Nanobody variants against Bacillus subtilis NsrR

The target is the HTH-type transcriptional regulator NsrR: MKLTNYTDYSLRVLIFLAAERPGELSNIKQIAETYSISKNHLMKVIYRLGQLGYVETIRGRGGGIRLGMDPEDINIGEVVRKTEDDFNIVECFDANKNLCVISPVCGLKHVLNEALLAYLAVLDKYTLRDLVKNKEDIMKLLKMKE

The starting binder is a 124-residue nanobody: EVQLVESGGGVVQPGGSLRLSCAASGFTISYYRMYWYRQAAGIERELIASIAGPLNINYADSVKGRFTISRDNSENTMYLQMNSLRAEDTGLYYCVKRIRRGIFELSRSPKLHWGQGTLVTVSS

The two are predicted to dock like this:
Amino acid sequence: MKLTNYTDYSLRVLIFLAAERPGELSNIKQIAETYSISKNHLMKVIYRLGQLGYVETIRGRGGGIRLGMDPEDINIGEVVRKTEDDFNIVECFDANKNLCVISPVCGLKHVLNEALLAYLAVLDKYTLRDLVKNKEDIMKLLKMKE
Amino acid sequence: EVQLVESGGGVVQPGGSLRLSCAASGFTISYYRMYWYRQAAGIERELIASIAGPLNINYADSVKGRFTISRDNSENTMYLQMNSLRAEDTGLYYCVKRIRRGIFELSRSPKLHWGQGTLVTVSS
């Protein structure tokens, strides 16, 4: 199973912002260059993270983006669920695209659903604060191109 | 609507055991730090245990080694297993949910949503 680029970028943005000092603003260009990500993709990610309350965008001169919520209050499992469109890892999870002839009795669907729930249950154990405990070291790595 | 319903309190002799439950509704328990507090008569409420995940479990020194906090995310329920109970463990035990705070509120204690409490009495 592979996270979408949207979820991957969402997590990377959150980690970047959580490694900054609380309340400090970052600009989209800086984050895009740090992770080698398209600025256009990043703008869409940041807009959605703002709607979810995880980031705050300040418009205008001297503006930027920053974390909108205490990193201790940002659950990773919640972020992944809210940034992934769906978890249809096989055809029979998607009722609109299901062409599997044994789908009504398919044990594989149930086993894979159990695996998906276990995957999400692991992510539910962690907060953004847990991921950035060594934020000084993270910040050094993120700023090495300066 | 956030609701926290504690159960499992009662009267027990010193050295005995009880298991407290907190059924949560209106939110997903695994997304929030949860706490057990207790209050003996005439004393301020005491934080005794908290959980936000397997790497984020804390205990007050007074209960460490005797109490175990856990949760069952599939039942949206938190537990407190209390062993080797002592008279000083007598009190009203509250299930508590952390309210998320903004990035400019980090110097302030987080706001809390309190349950009604369940009474534990340790007496011979």

The site includes an acidic patch (target Asp70, Glu72, Asp73 and Glu78), neighboring strands carrying target Glu56, Arg66 and Leu67, and a helix and loop stretch from target Asp124 to Lys133. The nanobody meets it with three loops, CDR1, CDR2 and CDR3. Numbering runs sequentially along each chain, without an antibody scheme. All structures and binding effects here are computed, and none has been checked by experiment.

Each variant alters the baseline, meaning the best binder so far.

Variant 1. Proline 54 to alanine in CDR2 accompanies phenylalanine 104 to arginine in CDR3. The proline rests on target Lys125, the phenylalanine on target Gly23 and Arg66. Computed binding goes up, and both changes are kept. Binder Ala54 forms a backbone hydrogen bond with target Lys125, plausibly because alanine has the amide hydrogen that proline lacks, and also touches target Tyr126. Binder Arg104 makes a salt bridge to target Glu56, despite lying near the target's positive Arg66. Either change could account for the gain.

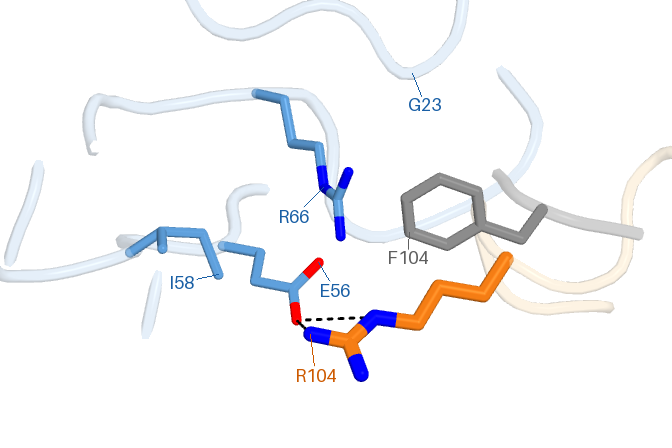
Phenylalanine 104 to arginine, with the old side chain gray, the new one orange, and target Gly23, Glu56, Ile58 and Arg66 blue. Only one of the repeated predictions is pictured each time, with dashes for its possible hydrogen bonds; only those that persist from model to model count as bonds in the text.

Variant 2. Arginine 33 to threonine in CDR1 comes with glycine 102 to serine in CDR3. The arginine forms a salt bridge with target Glu72, while the glycine only grazes target Gly68 to Asp70. The pair is expected to enhance affinity and joins the baseline. Binder Thr33 hydrogen-bonds to and packs against target Glu72, and Ser102 stays peripheral. Binder Ala52 now meets that glutamate too, and the backbones of binder Ala54 and Leu55 bond to target Asp130. A shorter residue at 33 may let CDR2 settle closer, though the serine could also contribute.

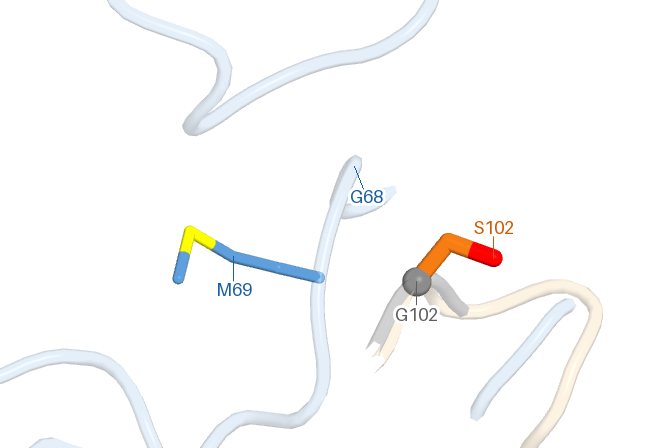
Glycine 102 to serine, beside target Gly68 and Met69.

Variant 3. The changes are glycine 53 to leucine in CDR2 and isoleucine 103 to leucine in CDR3. The glycine brushes target Lys125, Thr127 and Asp130. The isoleucine lies along target Arg66 to Met69 and shares a backbone hydrogen bond with target Gly68. Computed binding goes down sharply, so the baseline stands. The binder cannot be placed reliably, leaving its new contacts unknown. Crowding at 53 is one possibility, and a poorer fit from altered branching at 103 is another.

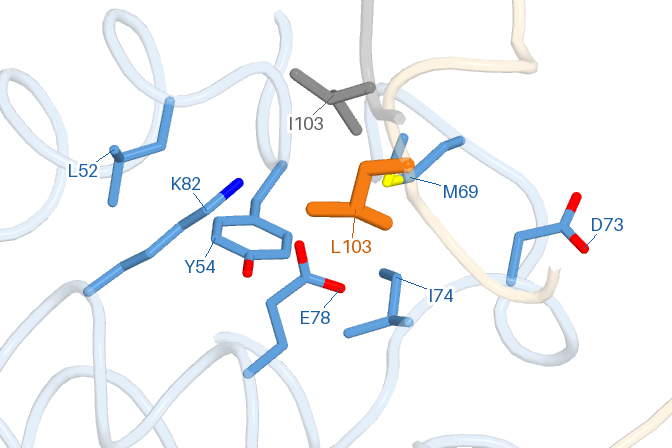
Isoleucine 103 to leucine, with the old binder overlaid on the new pose near target Leu52, Tyr54, Met69, Asp73, Ile74, Glu78 and Lys82.

Variant 4. Alanine 54 to isoleucine is paired with serine 102 to arginine. The alanine contacts target Lys125, Tyr126 and Asp130, whereas the serine hardly engages the target. These changes are expected to reduce affinity and are dropped. Binder Ile54 retains the bond to target Lys125 but loses the one to Asp130, and binder Leu55 comes off target Tyr126. Binder Arg102 adds no firm contact. Extra bulk at 54 may shift CDR2, although the two effects cannot be separated.

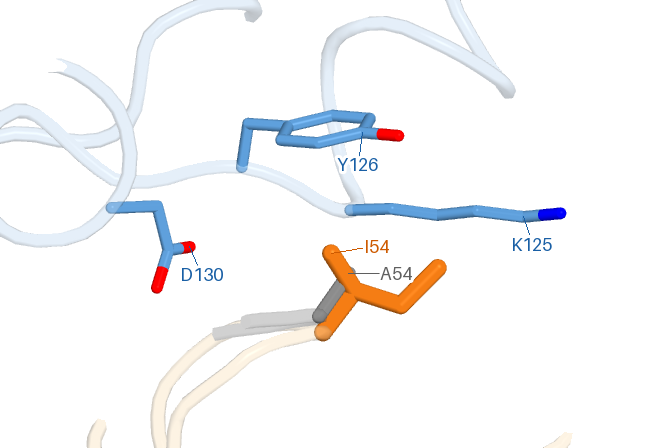
Alanine 54 to isoleucine, with target Lys125, Tyr126 and Asp130.

Variant 5. Threonine 33 to arginine is combined with arginine 100 to proline in CDR3. The threonine bonds to target Glu72, and binder Arg100 rests on target Asp73 while pairing with target Glu78. Computed binding goes down, and neither change stays. Binder Pro100 still touches target Asp73 but cannot make the salt bridge. Binder Arg33 regains its bridge to target Glu72, yet sits near target Arg129. Both the lost charge pair and the added repulsion may matter.

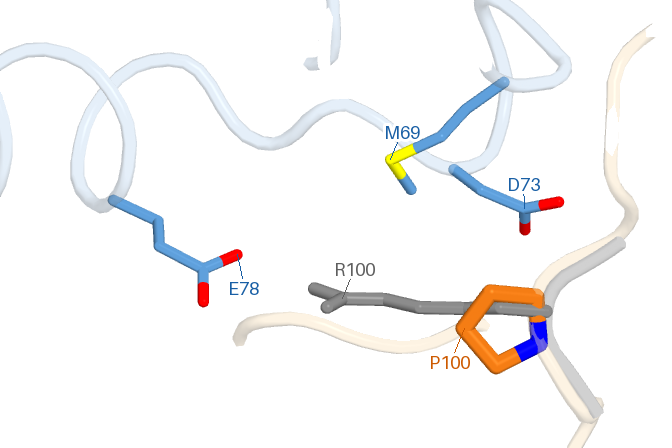
Arginine 100 to proline, with target Met69, Asp73 and Glu78.

Variant 6. CDR3 receives arginine 98 to tyrosine and leucine 106 to arginine. Binder Arg98 forms salt bridges with target Asp70, Glu72 and Asp73, and the leucine touches target Pro22 and Asp70. The variant is expected to reduce affinity greatly and is set aside. No dependable bound arrangement emerges. Removing a positive charge from among three carboxylates is a likely cause, but the change at 106 may share responsibility.

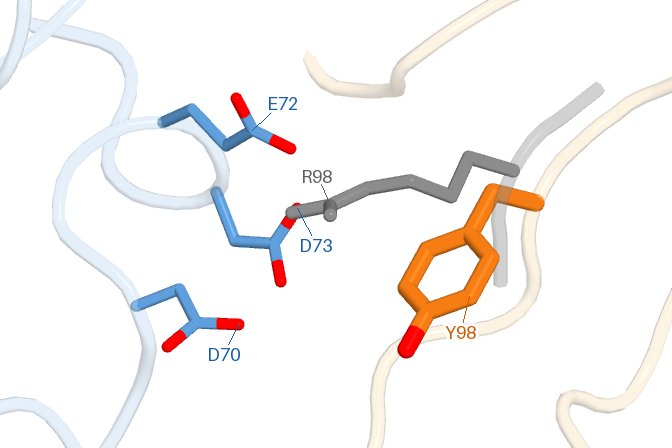
Arginine 98 to tyrosine, with target Asp70, Glu72 and Asp73.

Variant 7. The only change is serine 30 to alanine in CDR1. The serine sits against target Asp124, and its backbone bonds to target Asn75. Computed binding goes down steeply, so serine stays. The binder's placement becomes uncertain. The old contacts do not explain so large an effect, since alanine removes only a hydroxyl and could make the same backbone bond.

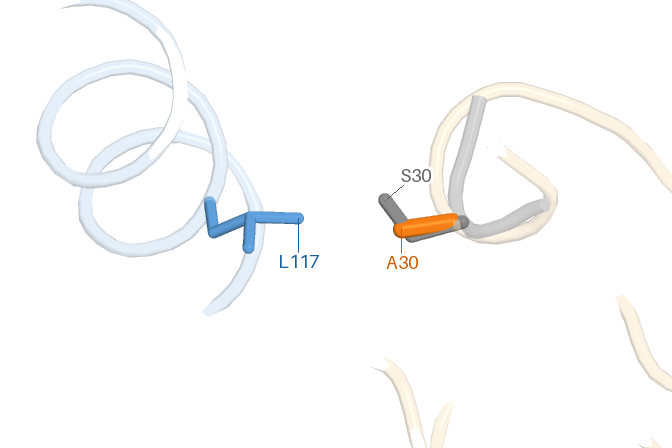
Serine 30 to alanine, with the old binder overlaid on the new pose near target Leu117.

Variant 8. Serine 102 to phenylalanine accompanies arginine 104 to glutamine. The serine skims target Gly68 to Asp70, and the arginine pairs with target Glu56. Together they are expected to reduce affinity, leaving the baseline unchanged. Binder Phe102 reaches target Met69, but binder Gln104 finds no stable partner, and binder Ile103 trades target Leu67 and Met69 for Glu56. The new aromatic contact probably fails to offset the lost salt bridge and rearranged packing.

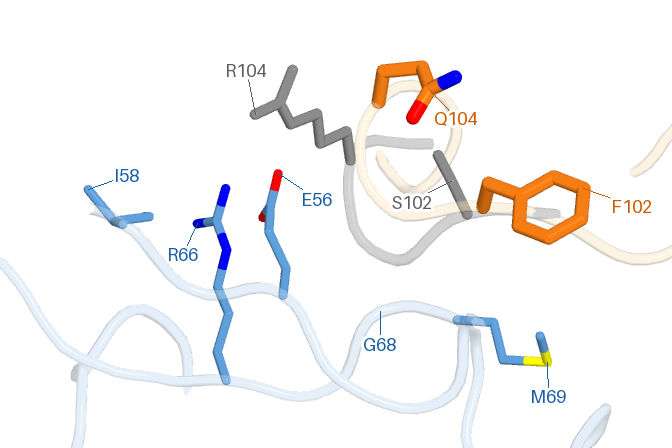
Serine 102 to phenylalanine and arginine 104 to glutamine, with target Glu56, Ile58, Arg66, Gly68 and Met69.

Variant 9. Isoleucine 103 to tyrosine replaces the side chain lying along target Arg66 to Met69. Computed binding is essentially unchanged, and the baseline keeps isoleucine. Tyrosine touches the same residues and preserves the backbone bond to target Gly68, suggesting that the ring fits but adds little.

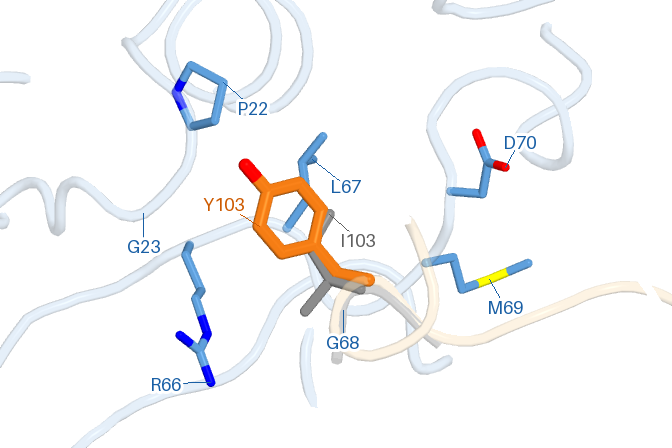
Isoleucine 103 to tyrosine, with target Pro22, Gly23 and Arg66 to Asp70.

Variant 10. Isoleucine 99 to glutamate alters a CDR3 residue with no consistent target contact. Computed binding goes up, making this the baseline. Binder Glu99 only brushes target Asp73, while binder Arg98 stops packing against target Glu72 but keeps its salt bridges. These contacts do not explain the gain, which might arise indirectly through loop shape.

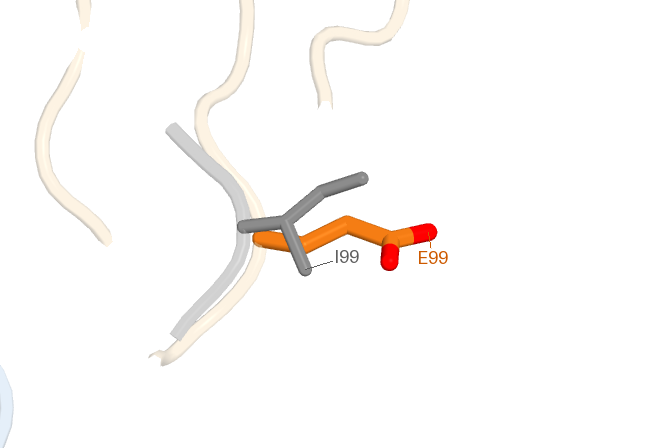
Isoleucine 99 to glutamate, with no target residue near enough to draw.

Variant 11. Isoleucine 103 to tyrosine is now made with binder Glu99 present. Here the isoleucine rests on target Leu67 and Gly68. The change is expected to reduce affinity slightly and is not kept. Tyrosine preserves the backbone bond and adds contacts with target Met69 and Pro71. Nothing in these explains the small loss, but in neither background does the larger ring help.

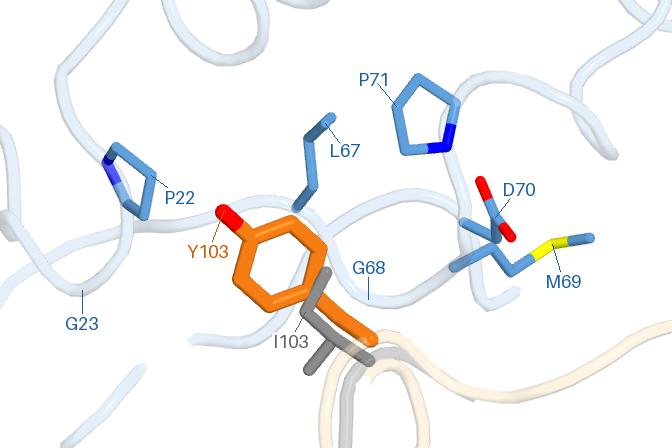
Isoleucine 103 to tyrosine, with target Pro22, Gly23 and Leu67 to Pro71.

Variant 12. CDR2 receives alanine 52 to histidine and asparagine 56 to tyrosine. The alanine touches target Glu72, while the asparagine lies against target Arg129 and bonds through its backbone to target Asp130. Computed binding goes down a long way, and both changes are discarded. Binder His52 bonds to target Arg129 and the backbone of Glu72, and binder Tyr56 rests on target Arg129 and Asp130. However, binder Thr33 loses its hold on target Glu72, so the added bulk may displace a better interaction.

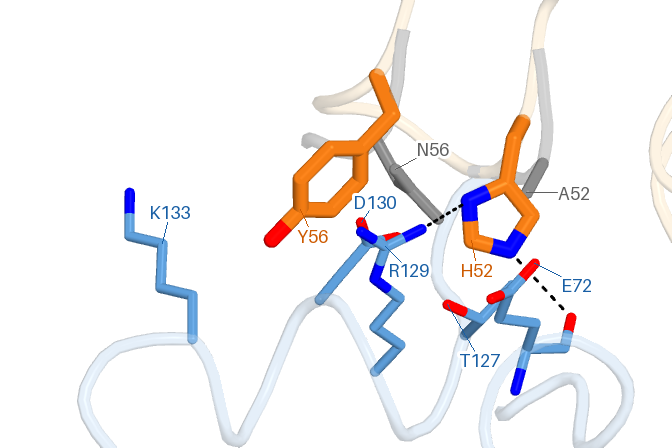
Alanine 52 to histidine and asparagine 56 to tyrosine, with target Glu72, Thr127, Arg129, Asp130 and Lys133.

Variant 13. Asparagine 56 to tyrosine is made alone, again replacing the residue beside target Arg129 and Asp130. Expected affinity stays about level, and asparagine remains. Tyrosine spreads across both residues and target Lys133, perhaps balancing the packing lost at binder Thr33, Ala54 and Leu55. This points to the histidine, alone or combined with tyrosine, as the source of the previous drop.

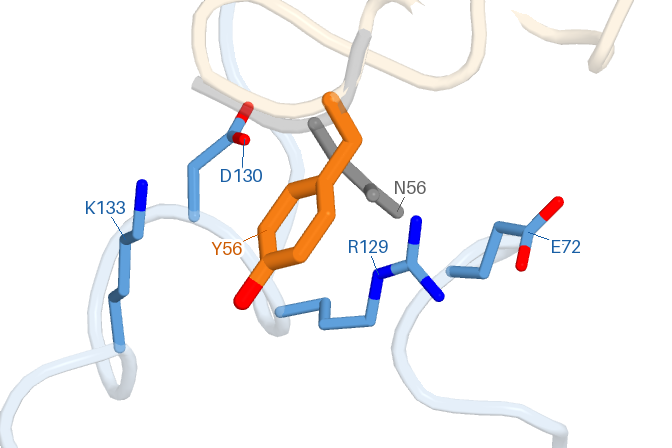
Asparagine 56 to tyrosine, with target Glu72, Arg129, Asp130 and Lys133.

Variant 14. Serine 30 to tyrosine comes with leucine 55 to isoleucine in CDR2. The serine contacts target Asn75 and Asp124. The leucine lies against target Tyr126 and Asp130, and its backbone bonds to target Asp130 and Lys133. The pair is expected to reduce affinity, so the baseline holds. Binder Tyr30 keeps the serine's contacts, but binder Ile55 retains only packing against target Asp130. Branching nearer the backbone may disturb CDR2, though a cost from tyrosine cannot be excluded.

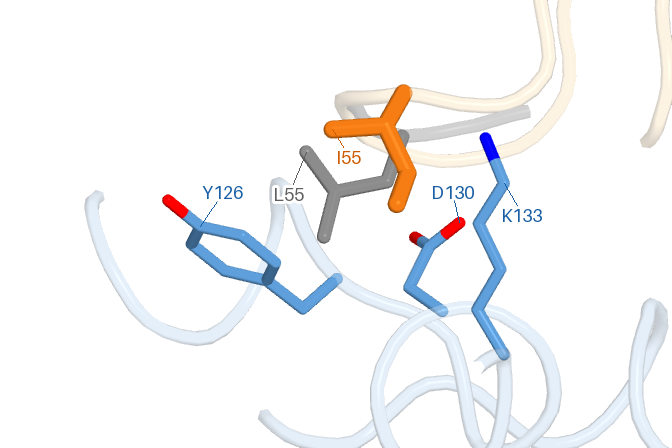
Leucine 55 to isoleucine, with target Tyr126, Asp130 and Lys133.

The best design is variant 10, whose computed binding is far better than the start's. It carries Thr33, Ala54, Glu99, Ser102 and Arg104.

Its sequence is: EVQLVESGGGVVQPGGSLRLSCAASGFTISYYTMYWYRQAAGIERELIASIAGALNINYADSVKGRFTISRDNSENTMYLQMNSLRAEDTGLYYCVKRERRSIRELSRSPKLHWGQGTLVTVSS

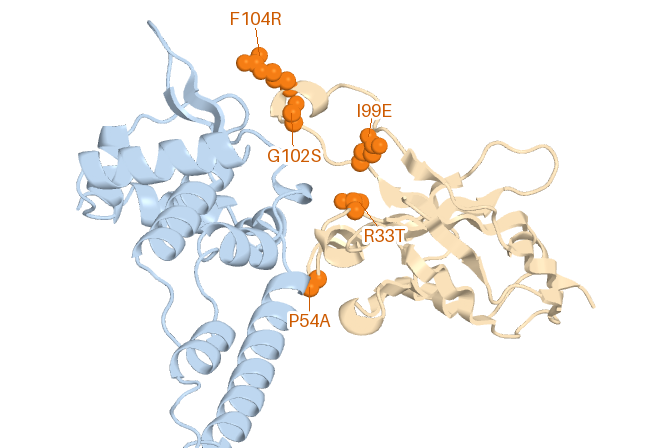
The whole final complex, with the target pale blue, the binder pale orange, and side chains that differ from the start as orange spheres.

Against this target, the predictions favor CDR3 arginines facing acidic residues: binder Arg98, Arg100 and Arg101 at the target patch from Asp70 to Glu78, and binder Arg104 at target Glu56. Placement seems to matter more than net charge, since glutamate is favored over isoleucine at binder position 99. Binder Ile103 supplies packing and a backbone bond at target Gly68, where tyrosine offers no advantage.

In the other loops, the predictions favor compact residues: binder Ser30 near target Asn75, binder Thr33 and Ala52 at target Glu72, and binder Gly53 and Ala54, followed by Leu55, along target Lys125 to Lys133. Binder position 56 accepts asparagine or tyrosine. The clearest change to avoid is alanine at binder position 30. Paired changes also argue, less directly, against bulk at binder positions 52 to 54, isoleucine at 55, and removing the arginines at 98, 100 or 104.